Side-chain swaps in a nanobody against a helix-turn-helix protein

The target is a helix-turn-helix protein from Burkholderiales, possibly one domain of a longer chain.

Target sequence: MTINSRSTSAGSQRARILEALALRPHTSYELRRLGCYQCPTRVLELRRMGYDIQTQRVSIWDTEGYRHHGIALYSLAEAHGQRTQ

The binder is a nanobody of 125 residues, numbered sequentially along its chain.

Starting sequence: QVQLQESGGGLVQAGGSLRLSCAASGHTSSIISMGWFRQAPGKEREFVGAIQFIVRSTSYADSVKDRFTISRDNAKNTVYLEMNNLKPEDTAVYYCAADLDYTLELGIERYYDYWGQGTQVTVSS

In silico complex, binder last:
Amino acid sequence: MTINSRSTSAGSQRARILEALALRPHTSYELRRLGCYQCPTRVLELRRMGYDIQTQRVSIWDTEGYRHHGIALYSLAEAHGQRTQ
Amino acid sequence: QVQLQESGGGLVQAGGSLRLSCAASGHTSSIISMGWFRQAPGKEREFVGAIQFIVRSTSYADSVKDRFTISRDNAKNTVYLEMNNLKPEDTAVYYCAADLDYTLELGIERYYDYWGQGTQVTVSS
């Protein structure tokens, strides 16, 4: 089933987060601009589904030139069988 | 507080190579990217290149692409600028800078919070 990219359902938001994190780490600020309005809740659900999503806190500059501290940066650990040893 | 110390500058003949180092000390765990800027006499300071530690990307000014390489030694909190095929127009004071923000555009000077004292590179013909 193809997920409607304009939907705001929890399932569509989870899919967008996974797609974004597969490319690189994303901040909650970036994810909100991609339509993920309840990122902390969606990330919790993804963790419960077995995804290894890590959170760290960073500072960013927004598109209006304001600096923000304590912003969540989410990263998806590499695919389950590809951790470095 | 973060302190940056450049080293490795000097005089080199055109076509030659030089390696600059920038050692970071103090609260180094807060650094997300480090980069190099340069300023020739009478010119504005310009971006040379940088490395972002989280996404592990590098970015370079067009004028130095294919000649300069940035690398990082994680164990020493040190970033290197390897400059090859140097030209007289590369003559400048080279500054190391550190950015504490998560940014993907590495060439924006105002985002860098900490700066070294600079090291002179002079390329003679």
């Amino acid at each position: 089933m193809t997920i409607n990219s304009r939907s705001t359902s929890a399932g569509s938001q989870r899919a967008r987060i996974l797609e974004a994190l597969a490319l690189r780490p994303h901040t909650s600020y970036e994810l909100r601009r991609l339509g993920c309005y309840q990122c902390p809740t969606r990330v919790l659900e993804l963790r419960r589904m077995g995804y290894d999503i890590q959170t760290q806190r960073v500072s960013i500059w927004d598109t209006e030139g304001y600096r923000h501290h304590g912003i969540a940066l989410y990263s998806l650990a590499e695919a389950h069988g590809q951790r470095t040893q | 507080q973060v302190q940056l110390q450049e080293s490795g500058g000097g005089l080199v003949q055109a076509g030659g190579s030089l390696r600059l180092s920038c050692a970071a000390s103090g609260h180094t765990s807060s650094i997300i990217s480090m980069g190099w800027f340069r300023q020739a006499p009478g010119k504005e300071r310009e971006f040379v290149g940088a490395i972002q530690f989280i996404v592990r990307s590098t970015s370079y000014a067009d004028s130095v692409k294919d000649r300069f390489t940035i690398s990082r030694d994680n164990a020493k909190n040190t970033v290197y600028l390897e400059m090859n095929n140097l030209k007289p127009e590369d003559t400048a004071v080279y500054y190391c800078a550190a950015d504490l923000d998560y940014t993907l555009e590495l060439g924006i000077e105002r985002y860098y919070d900490y700066w070294g004292q600079g090291t002179q590179v002079t390329v003679s013909s």

The site on the target combines a loop carrying R24, P25 and T27, the helical residue E30, and strands that include V58, S59, W61, R67 and L73. The nanobody meets it with its three binding loops, CDR1, CDR2 and CDR3. All structures and binding outcomes here come from computational prediction, and none is measured in an experiment.

Every swap is in the binder. Each design is made from, and compared with, the working design, meaning the best so far. Swaps come in pairs, so an outcome belongs to both.

1. What do Y102L and L104K, both in CDR3, do to the starting design? Computed binding goes down sharply. Binder Y102 lies against target T27, V58 and L73, hydrogen-bonds to the P25 backbone and pairs its own backbone with S59, while binder L104 rests on target R24. The variant cannot be placed reliably. Leucine may fill the ring's space poorly, and lysine would put a positive charge beside an arginine.

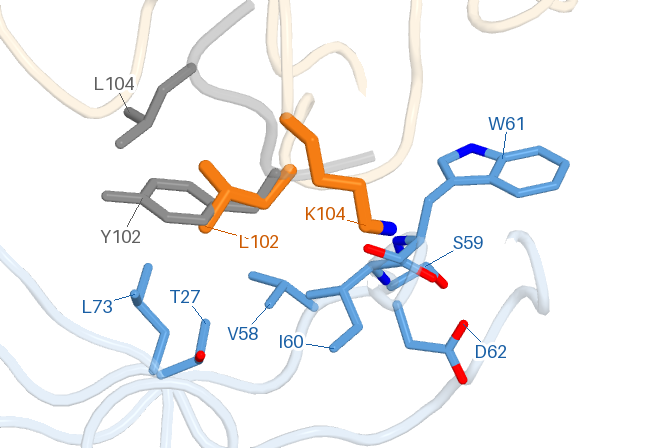
Y102L and L104K laid onto the earlier pose near target T27, V58 and L73, with old side chains gray, new ones orange and target residues blue. Here and below, any dashes link polar atoms that lie close in one sampled model; a bond that most other predictions lack is treated as absent in the text.

2. How does the nanobody respond to V55I in CDR2 with Y111L in CDR3? Predicted affinity decreases. Binder V55 touches target R24, whereas the longer isoleucine meets P25. Y111 packs against target W61, but leucine only grazes it, and I32 in CDR1 also leaves target V58. A branched aliphatic side chain may cover the flat tryptophan less well than a ring does.

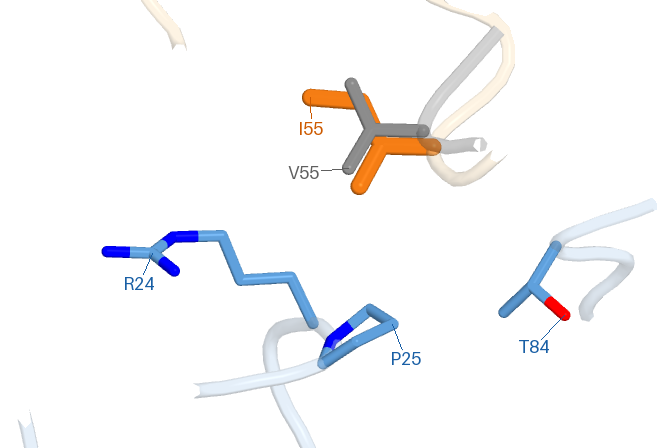
V55I beside target R24 and P25.

3. What happens with Y102H and D113Y in CDR3? The pair is predicted to be very damaging, with no dependable pose. Histidine offers a smaller, more polar ring to target V58 and L73, which Y102 covers. Tyrosine at 113 cannot make the salt bridge that the binder's aspartate forms with target R67. Either change could account for the drop.

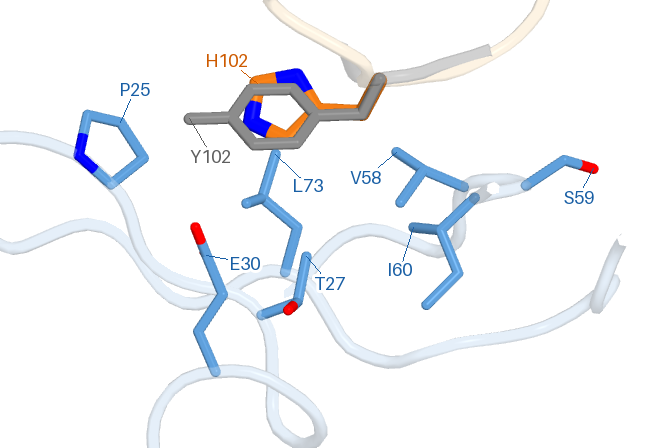
Y102H overlaid on the earlier pose, among target P25, T27, V58 and L73.

4. What about I54E in CDR2 together with Y111R? This design is predicted to bind far worse, and its position on the target is uncertain. Binder I54 sits on the nonpolar target residues P25 and L73, where a carboxylate would probably pay for shedding water. Arginine replaces the ring lying on target W61, but its share of the loss cannot be separated.

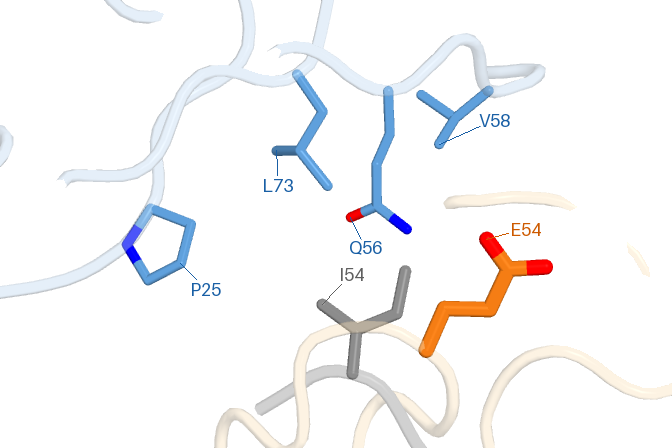
I54E with target P25, Q56, V58 and L73.

5. How do the conservative swaps I54V and D113E fare? Computed binding goes down. Valine, one carbon smaller than isoleucine, keeps target P25 but no longer reaches L73, and binder I32 loses V58. Glutamate at 113 preserves the salt bridge to target R67. The contacts therefore point toward thinner nonpolar packing as the cost.

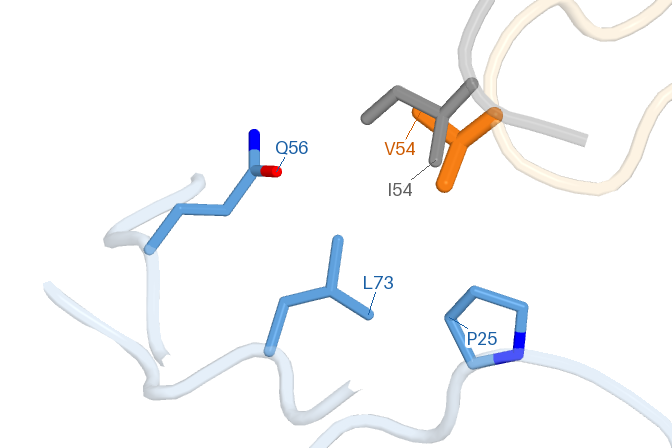
I54V with target P25, Q56 and L73.

6. What follows from I54L with D101G in CDR3? Predicted affinity decreases steeply, and no convincing complex emerges. Binder D101 packs against target S59 and W61, hydrogen-bonds to W61 and forms a salt bridge with R67. Glycine has no side chain for these jobs and may loosen the loop. Leucine keeps position 54 nonpolar but branches differently, which could alter its fit on target P25 and L73.

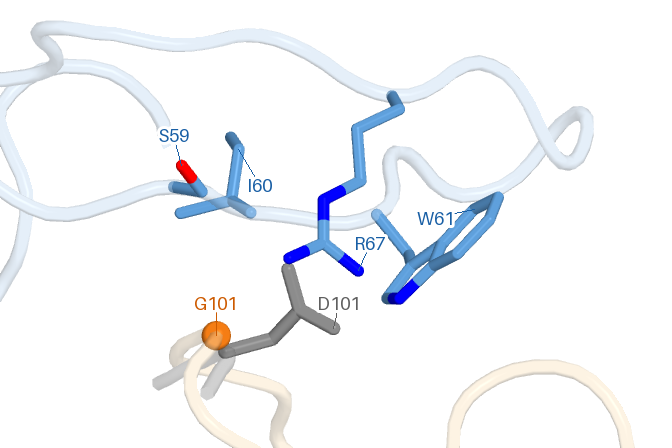
D101G with target S59, I60, W61 and R67.

7. Where does Y111R lead when paired with D99T in CDR3? The design is predicted to bind worse. Arginine still packs on target W61, as the tyrosine does, and neither aspartate nor threonine at 99 holds a steady contact with the target. Binder Y102, however, loses its hydrogen bond to the target P25 backbone. A shift in CDR3 is possible, but the contacts do not show which swap is responsible.

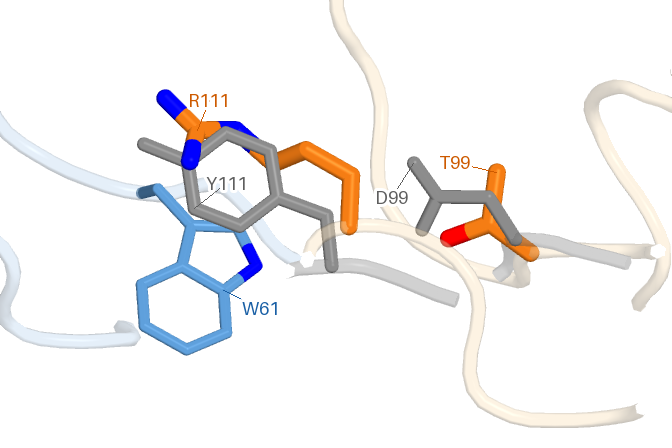
Y111R and D99T, with target W61.

8. What is the effect of I54W and D113S? Computed binding goes down a long way, leaving no trustworthy pose. Tryptophan is much bulkier than the isoleucine that fits against target P25 and L73, and may crowd that patch. Serine at 113 meanwhile gives up the negative charge that pairs with target R67.

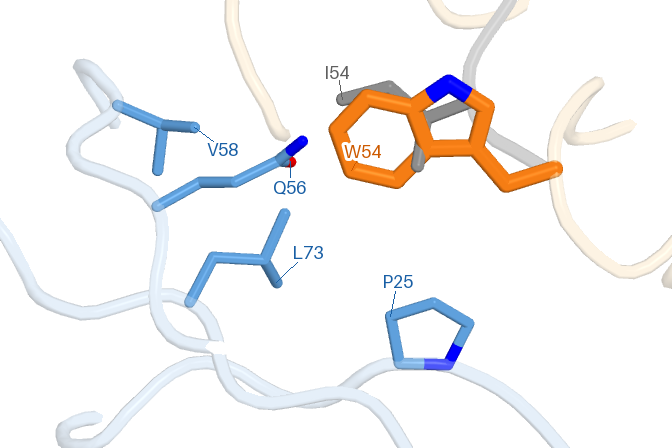
I54W with target P25, Q56, V58 and L73.

9. And L104I with Y111E? These swaps are predicted to be severely damaging, and the nanobody finds no clear placement. Isoleucine branches closer to the backbone than the leucine resting on target R24, so it may reach less well. Glutamate sets a negative charge where tyrosine covers target W61, probably a poor match for an electron-rich ring.

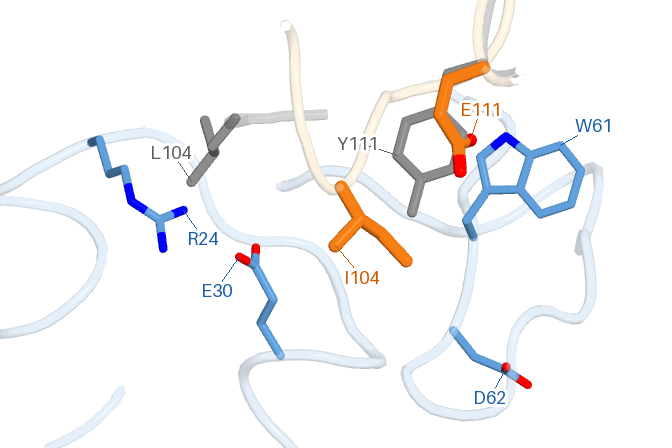
L104I and Y111E superimposed on the earlier pose, near target R24, E30, W61 and D62.

10. What comes of Y102Q with Y111P? Predicted affinity decreases greatly, and the model settles on no reliable arrangement. The binder loses both the ring on target T27, V58 and L73 and the ring on W61. Glutamine is flexible and polar, likely a poor cover for a largely nonpolar surface, while proline is short and may distort CDR3.

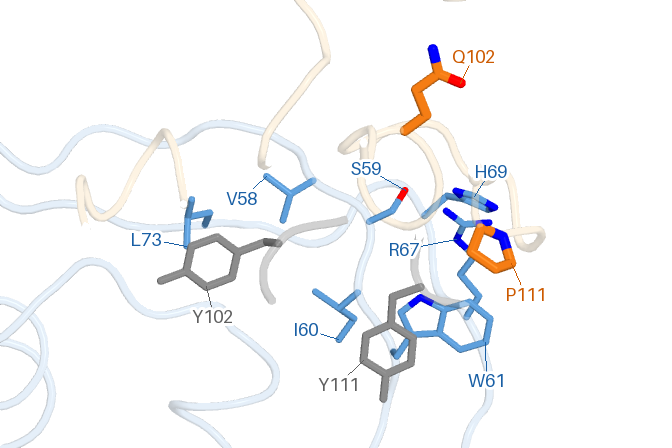
Y102Q and Y111P laid onto the earlier pose, with target V58, S59, W61 and L73.

11. How does the design take D101N and T103W in CDR3? It is predicted to bind much worse, with no credible pose. Asparagine keeps the size of D101 but lacks the charge that pairs with target R67, and it changes the hydrogen-bonding pattern offered to W61. Binder T103 only brushes target W61, and a tryptophan there may not find room. Either explanation remains possible.

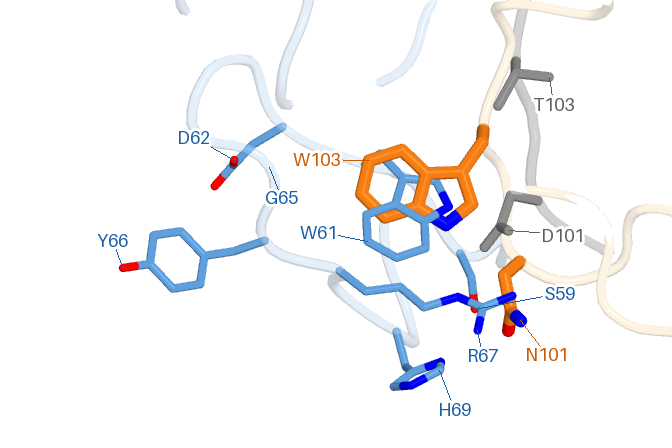
D101N and T103W overlaid on the earlier pose, near target S59, W61 and R67.

12. What do D101S and Y111R do together? Predicted affinity increases, and this becomes the working design, carrying both swaps. Compared with aspartate, serine keeps the packing on target S59 and the hydrogen bond to W61, gives up packing on W61, and replaces the salt bridge to R67 with a hydrogen bond. R111 takes the tyrosine's place on target W61, while binder I32 loses V58. A small hydroxyl may satisfy these polar partners with less cost in shedding water, and arginine's flat, charged end suits an aromatic face. Neither swap can be credited alone.

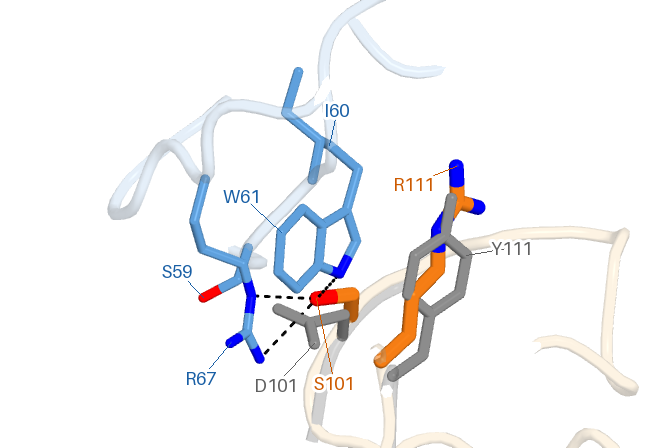
D101S and Y111R with target S59, I60, W61 and R67.

13. Starting from there, what do L100M and R111K in CDR3 bring? Computed binding goes down heavily, and the pose becomes unreliable. Lysine retains the charge of R111 but lacks its planar group, so it may lie less well on target W61. Binder L100 has only slight contact with target S59 and R67, so any harm from methionine might come through the shape of the loop.

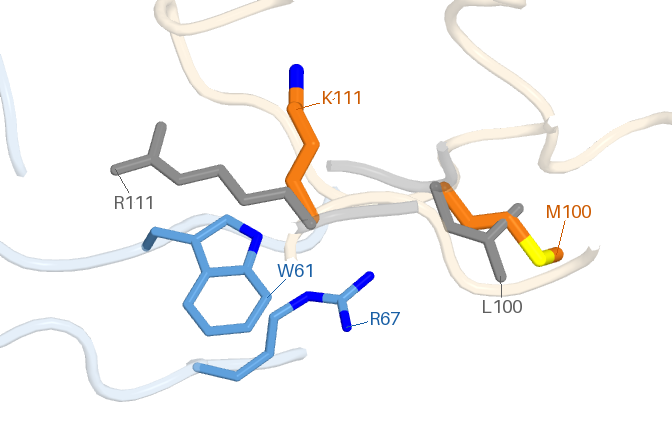
L100M and R111K superimposed on the earlier pose, with target W61 and R67.

14. What is the result of S57L in CDR2 with Y102F? The pair is predicted to be advantageous, and both swaps join the working design. Binder Y102 by now hydrogen-bonds to target R24 as well as the P25 backbone, and packs on P25. Phenylalanine gives these up but keeps T27, V58, L73 and the backbone pairing with S59, and binder I32 returns to V58. The ring thus seems to matter more than its hydroxyl. Position 57 has no steady target contact before or after, though an indirect effect is possible.

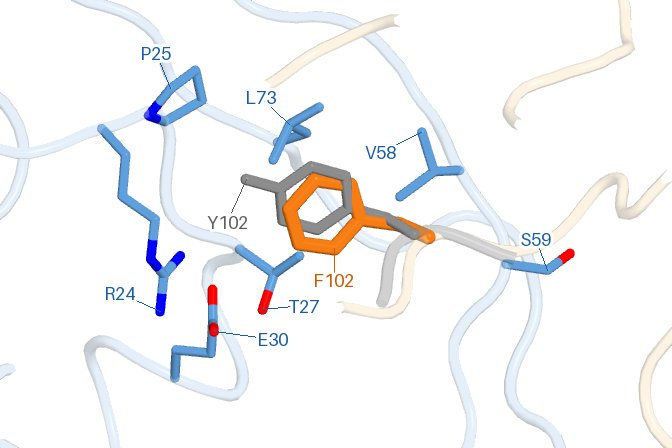
Y102F with target R24, P25, T27, V58 and L73.

15. How do F102L and R111L compare? Predicted affinity decreases markedly, and the complex cannot be modelled with confidence. Leucine replaces both the ring on target T27, V58 and L73 and the arginine on W61. In line with designs 1 and 2, nonpolar character alone seems insufficient at these positions, where a broad, flat group may be needed.

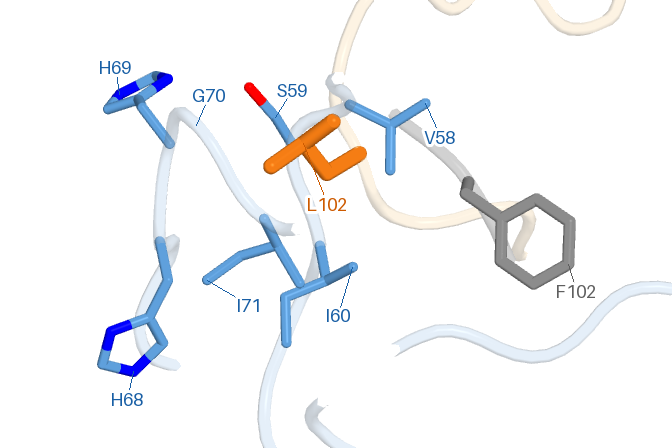
F102L laid onto the earlier pose, near target V58, S59 and I60.

16. What changes with R56G in CDR2 and R111Y? Computed binding stays about level, so the pair is predicted to be tolerated, but it is not carried forward. Binder position 56 makes no lasting target contact as either arginine or glycine. Tyrosine packs on target W61 just as arginine does, suggesting that either flat group serves and that positive charge is not required.

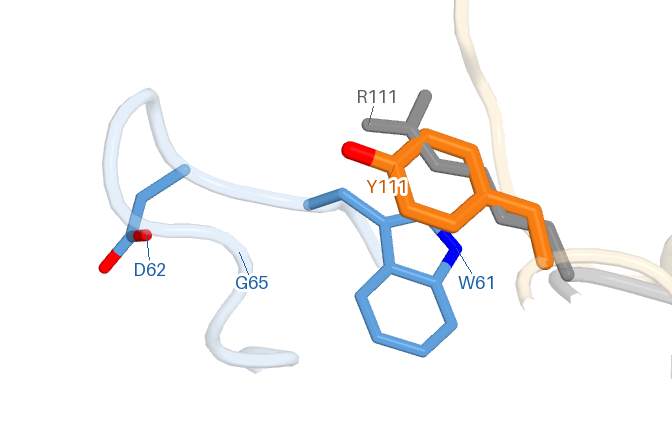
R111Y with target W61, D62 and G65.

17. What if R111Y is paired with F102Y? The design is predicted to bind worse. Y111 again packs on target W61. Y102 keeps the contacts of phenylalanine and restores hydrogen bonds to target R24 and the P25 backbone. Since R111Y is tolerated in design 16, the hydroxyl at 102 is the likelier cause. Its bonds may not repay the cost of leaving water, though the contacts alone do not explain the drop.

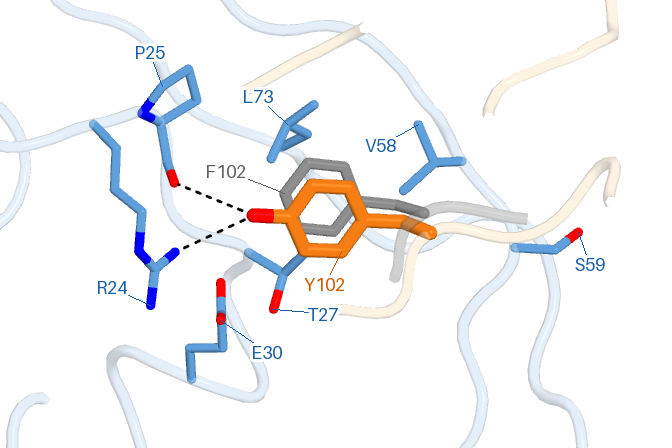
F102Y with target R24, P25, T27, V58 and L73.

18. What do V55E and R56T in CDR2 do? Computed binding goes down drastically, with no well-defined pose. Binder V55 packs on target R24, and although glutamate could in principle pair with that arginine, it removes a compact nonpolar contact. Position 56 has no steady target contact and accepts glycine in design 16, so suspicion falls more on V55E, though threonine could disturb the loop.

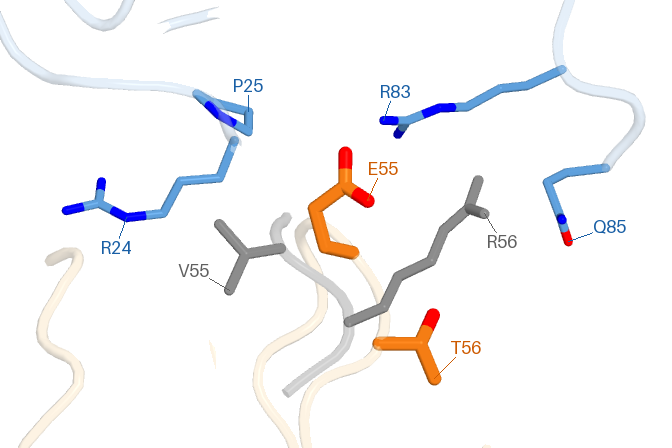
V55E and R56T overlaid on the earlier pose, near target R24 and P25.

The best overall is design 14, which carries S57L, D101S, Y102F and Y111R. It is predicted to bind far better than the starting nanobody, with moderate confidence in the modelled interface.

Final sequence: QVQLQESGGGLVQAGGSLRLSCAASGHTSSIISMGWFRQAPGKEREFVGAIQFIVRLTSYADSVKDRFTISRDNAKNTVYLEMNNLKPEDTAVYYCAADLSFTLELGIERRYDYWGQGTQVTVSS

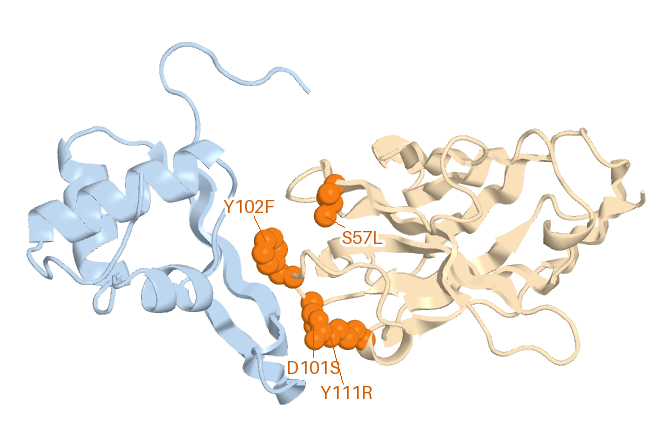
The whole final complex, with the target pale blue, the binder pale orange and side chains that differ from the start as orange spheres.

For this target, the predictions favor an aromatic ring at binder position 102, preferably phenylalanine, covering target T27, V58 and L73 while its backbone pairs with S59. Beside it they favor compact nonpolar residues: I54 on target P25 and L73, V55 on R24 and I32 on V58. Target W61 appears to want a flat partner at binder position 111, either arginine or tyrosine. Target R67 is best met by a small hydrogen-bonding serine at 101 and an acidic residue at 113.

Because the swaps are paired, the cautions are inferences. The predictions disfavor leucine, histidine or glutamine at 102, and leucine, lysine, glutamate or proline at 111. They also argue against glycine or asparagine at 101, a change of size or branching at 54, a negative charge at 54 or 55, and losing the acid at 113.